Engineer: A helical leucine, covered by a nanobody's CDR3 loop, marks this site on our target, phosphoribosylglycinamide formyltransferase-1.

The target sequence: MTNEQRAEALIQKYGFDFKKISKEEIRLLIKTEITHFQEGSSEYLRLLCGYLYCIGDISDVSLIERAKYDLNMDVGCMIDQEWIDSLKNGGIEDEYVRTRDEIIKSFIFYYKDFKAEDYEMYL

The starting nanobody: QVQLVESGGGVVQPGRSLRLSCAASGFSVSTSDMGWYRQAPGKQRELVASIDPDEGYTNYADSVKGRFTISRDNSKNTMYLQMNSLKPEDTAVYYCARLAPLDPGSIELKTYWGQGTQVTVSS

Co-folded model of the target and the binder:
């Protein structure tokens, strides 16, 4: 499976009811990917970090930072610094950081229609 | 050949203590998401405590907070559950468990279970 296909399958598996998503499962998938990064796009790892953001446990800041900074420049660019900053500040609006509700709405808006086939043109 | 072998169960009076052990083979406890689950007669299996491989972050069910302590000894490849101030409602079969991906690239997760050890708290 491509990283886009893995991302689409995650969305189908977990959906957007974040209070029902196991953060322990998401953490495990992130740690596994950091250790054995699948070559290709950052879509899978980005989605996983976005799930941890939307779950909203501040203790996950360090794991999201590992994913963002410890792999490669594409992953580093794709994982949003705003997610890290929002978790640290408690989800309040700042000059460069939207409210938690706005960030979650953007996450849902981006991924609700996500299709792996839309990325095949780059093969 | 992942194996998990629980020991340390028994019959005790209310207010007493027990220590459960989970001897692991085929993987390292130091790098695994592990936990203790329990199942009372006629009830669903429930998470009791979990331990994160990285920083040793622990999580407990509300019903056991302050009474139970999860730990590990990496040199013995063993996880423990110290159970203090035991109550009749703690009576259950206790299982150690490991959560892992089916393979490094999979989004599918598997829980590996031990055989269980009986804990009975009664006067």

Analyst: That leucine is target L28, and its neighbors include acidic E24 and E25 and basic R27 and K31. All structures and binding effects here are computed estimates, untested by experiment.

Engineer: How does the binder's CDR3 mutation I107→V compare with the start?

Analyst: It is predicted to bind more weakly, so the start remains the incumbent, our best design so far. I107 rests against target A9, L10 and Y44, and its backbone hydrogen-bonds to K13. The variant cannot be placed reliably; perhaps valine is too short for that patch.

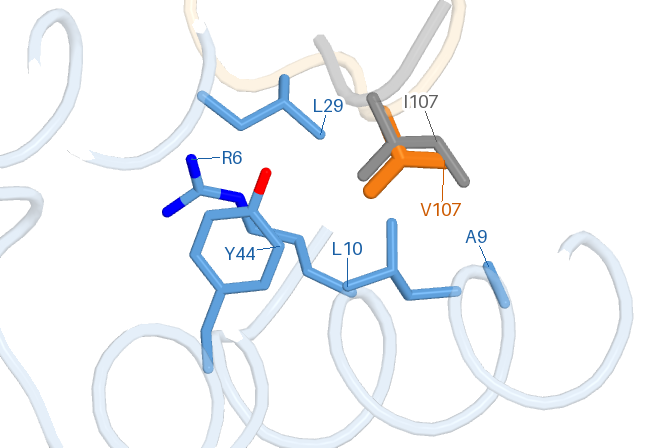
I107→V near target A9, L10 and Y44, with the old side chain gray, the new one orange and target residues blue. These views use one predicted model apiece and draw its polar contacts as dashes; the text goes by what most predictions agree on, which may be fewer bonds.

Engineer: Up, down or flat after G105→Y in CDR3?

Analyst: Sharply up in the prediction, making this the incumbent. Glycine's backbone hydrogen bond to target R6 gives way to tyrosine packing against H36 and Q38. Binder S50, P104 and I107 gain contacts with target E24, H36 and R6 respectively, while I107 and E108 lose polar links to target K13. The benefit may come from the ring or this wider adjustment.

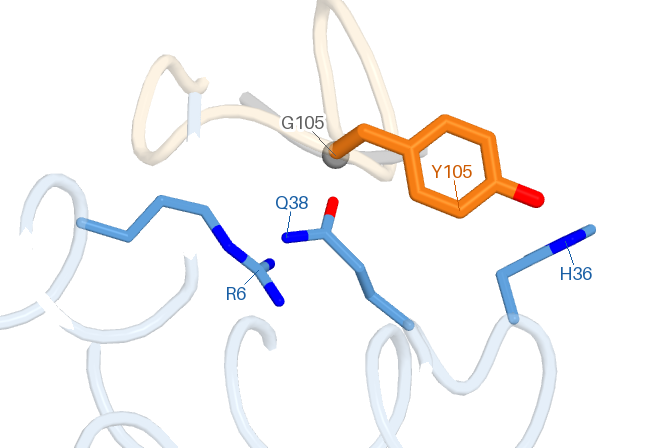
G105→Y with target R6, H36 and Q38.

Engineer: What do D52→I and Y57→M together do in CDR2?

Analyst: They erode predicted binding and are dropped. Isoleucine cannot keep D52's salt bridge to target K31, and methionine loses tyrosine's light touch on S59 and S62. Contacts shift elsewhere too, and neither mutation can be blamed alone.

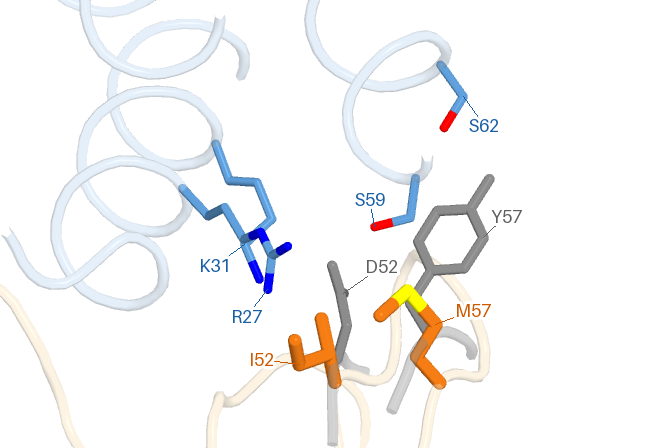
D52→I and Y57→M with target R27, K31, S59 and S62.

Engineer: How does T111→Y in CDR3 compare with the incumbent?

Analyst: It is predicted to bind far more tightly and takes over. Threonine has no lasting target contact, whereas tyrosine lies against target E25 and hydrogen-bonds to it. The longer side chain probably spans a gap that threonine cannot.

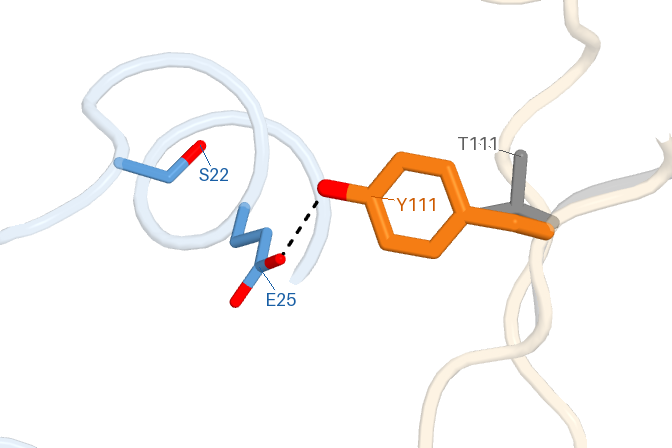
T111→Y beside target S22 and E25.

Engineer: Which way does binding go with L99→V in CDR3?

Analyst: Down, in the model, so leucine stays. It reaches target E24, E25 and L28, while valine keeps only L28. Leucine's length seems useful for covering the carbon stems of those glutamates.

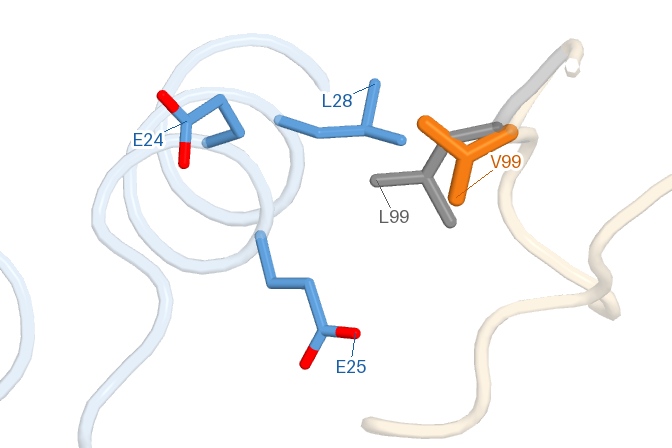
L99→V with target E24, E25 and L28.

Engineer: How does L109→K in CDR3 change things?

Analyst: It severely erodes predicted binding, and the incumbent stands. L109 nestles against target E25, L28 and L29; with lysine, no dependable binding arrangement emerges. Burying a charge beside those leucines is probably costly, even with a glutamate nearby.

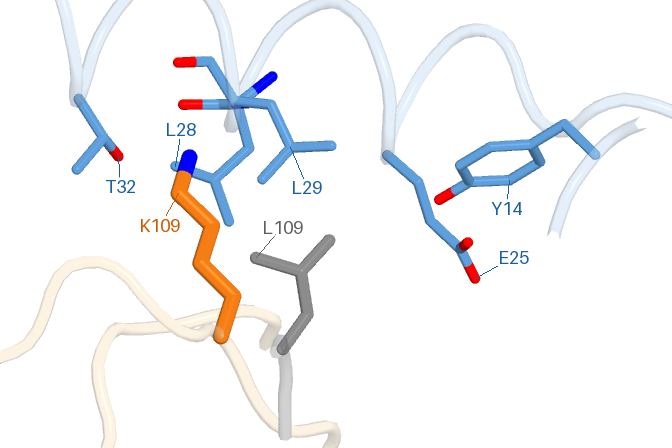
L109→K laid onto the incumbent's pose, near target E25, L28 and L29.

Engineer: How does a variant with P53→D and G56→D in CDR2 bind?

Analyst: More tightly, by prediction, and both mutations carry forward. Proline only grazes target K31, while D53 forms a salt bridge with it. Position 56 has no stable contact before or after. Binder D54 also gains salt bridges to target R27 and R66, and Y57 a hydrogen bond to target K23. Added negative charge plausibly suits this basic patch, though the step does not separate the mutations.

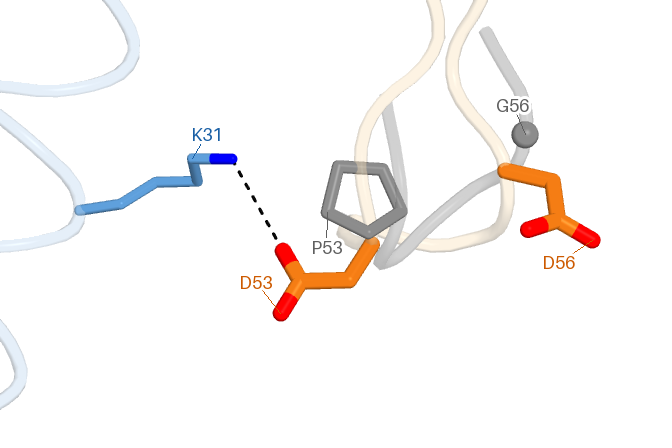
P53→D and G56→D with target K31.

Engineer: Up, down or flat after Y105→F in CDR3?

Analyst: Essentially flat in the model, so tyrosine stays. Both rings lean on target H36, and phenylalanine also meets Q38. The hydroxyl appears dispensable.

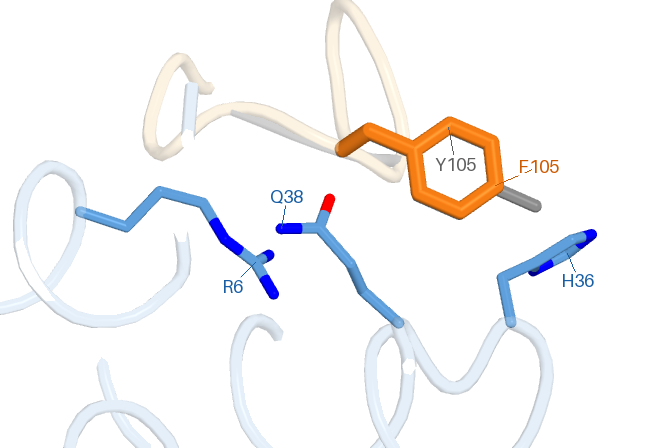
Y105→F beside target R6, H36 and Q38.

Engineer: What does A100→V do in the same loop?

Analyst: It leaves predicted binding about as is and is not adopted. Either residue only brushes target L28, so the extra bulk apparently finds little to grip.

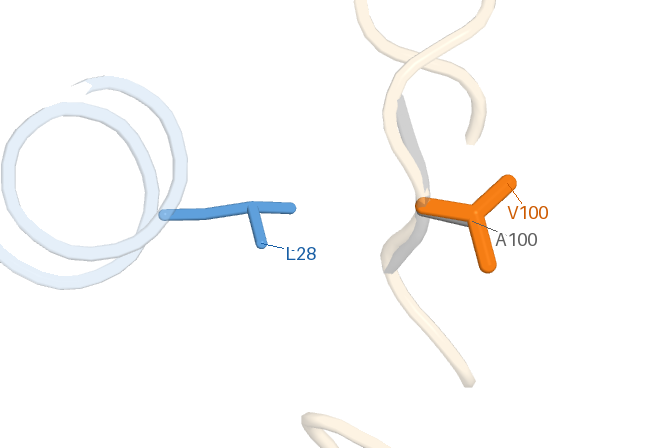
A100→V beside target L28.

Engineer: How does pairing Y105→G with L109→Y in CDR3 compare?

Analyst: The pair is expected to bind far more weakly and is set aside. The original residues meet target H36 and the E25, L28 and L29 patch respectively, but the variant has no trustworthy placement. Tyrosine may crowd that patch, although this step alone cannot assign the loss.

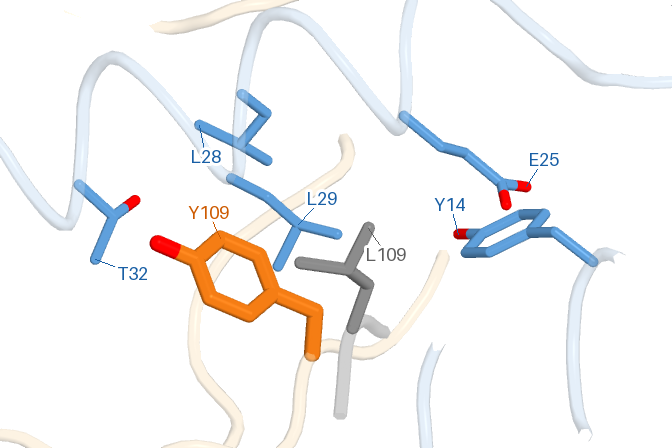
L109→Y laid onto the incumbent's pose, near target Y14, E25, L28 and L29.

Engineer: Which direction after Y57→D in the binder's CDR2?

Analyst: Down, as computed, so Y57 remains. It hydrogen-bonds to target K23, S59 and D60 and lies against K23, R27 and S59. Aspartate holds none of these, and binder D52 and D54 lose their salt bridges to target R27. Negative charge seems a poor substitute for the ring's reach here.

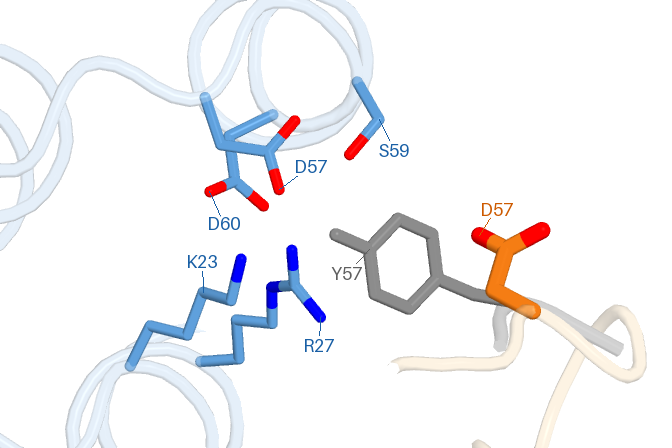
Binder Y57→D with the target's K23, R27, D57, S59 and D60.

Engineer: What does Y105→G do by itself?

Analyst: It leaves modeled binding roughly unchanged, and the incumbent keeps tyrosine. Glycine gives up the packing on target H36 and merely skims R6 and Q38. The contacts do not explain why tyrosine helps so much earlier; possibly the mutations adopted since then compensate. This also points to L109→Y as the main liability in its pair.

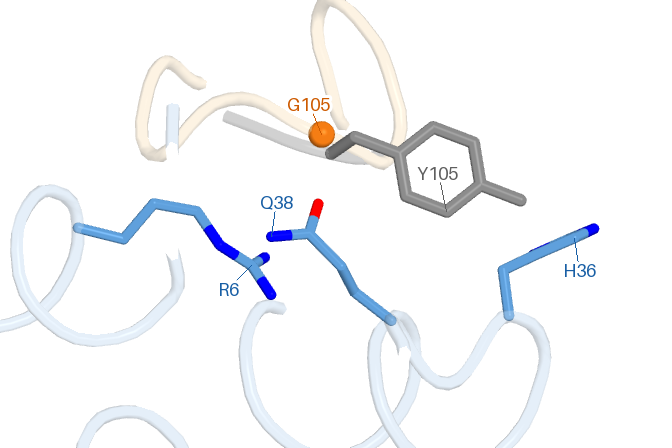
Y105→G with target R6, H36 and Q38.

Engineer: How does a CDR3 variant with L109→D and Y111→F bind?

Analyst: Far more weakly, by prediction, so neither is kept. L109 covers target L28 and L29, and both original residues meet E25; the variant's placement is too uncertain to read contacts. Aspartate could repel E25 and sit poorly against leucines, while phenylalanine lacks the hydroxyl for hydrogen bonding. Their shares of the loss are unresolved.

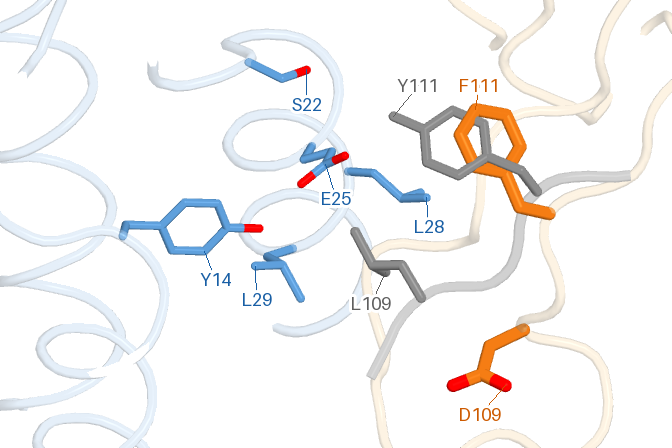
L109→D and Y111→F laid onto the incumbent's pose, near target E25, L28 and L29.

Engineer: Up, down or flat after D54→Q in CDR2?

Analyst: About flat in the prediction, and aspartate stays. Glutamine loses the salt bridges to target R27 and R66, and binder Y57 loses its hydrogen bond to target S59. Those losses do not explain the tie, though salt bridges competing with water often yield little.

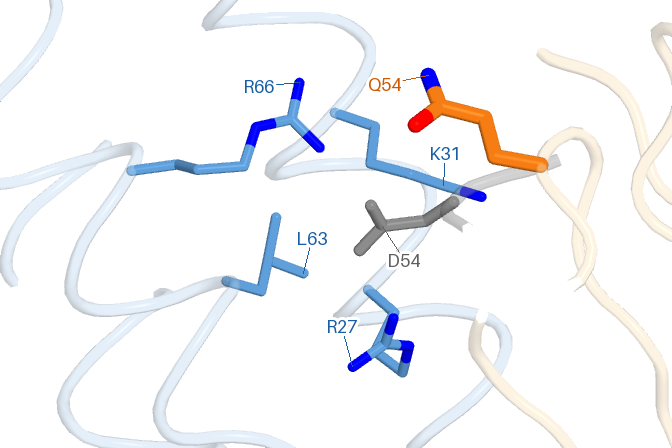
D54→Q with target R27, K31, L63 and R66.

Engineer: How does L109→H in CDR3 change binding?

Analyst: It greatly erodes predicted binding, so leucine remains against target E25, L28 and L29. The histidine variant cannot be positioned with confidence. As with lysine, a more polar side chain of different shape probably fits this greasy patch poorly.

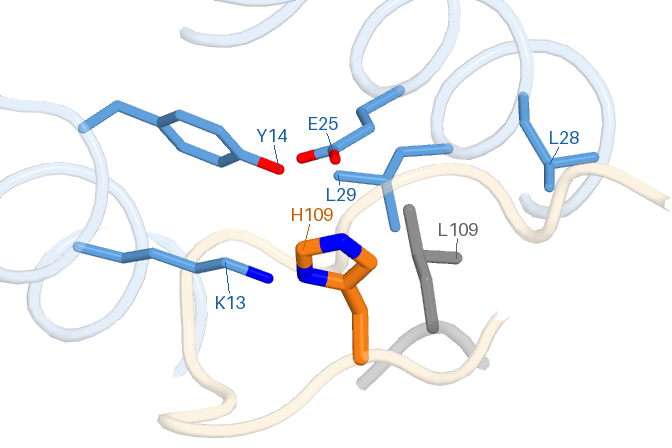
L109→H laid onto the incumbent's pose, near target Y14, E25, L28 and L29.

Engineer: Which design ranks highest overall?

Analyst: The one carrying P53→D, G56→D, G105→Y and T111→Y, predicted to bind far better than the start, with a confidently modeled interface.

Its sequence: QVQLVESGGGVVQPGRSLRLSCAASGFSVSTSDMGWYRQAPGKQRELVASIDDDEDYTNYADSVKGRFTISRDNSKNTMYLQMNSLKPEDTAVYYCARLAPLDPYSIELKYYWGQGTQVTVSS

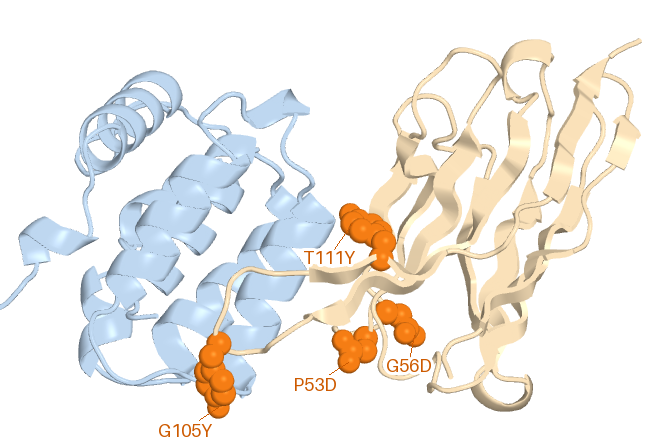
The whole final complex, with the target pale blue, the binder pale orange and side chains that differ from the start as orange spheres.

Engineer: What does this target want from a binder?

Analyst: The predictions favor a hydrophobic CDR3, with L99 and L109 around target L28, I107 against target A9, L10 and Y44, and Y111 reaching target E25. In CDR2 they favor tyrosine at 57 and acidic residues facing target R27 and K31. Binder positions 54 and 100 tolerate the replacements tried, and the value of a ring at 105 depends on the surrounding design. They disfavor shortening 99 or 107, removing the ring at 57 and, above all, putting a charged or polar side chain at 109.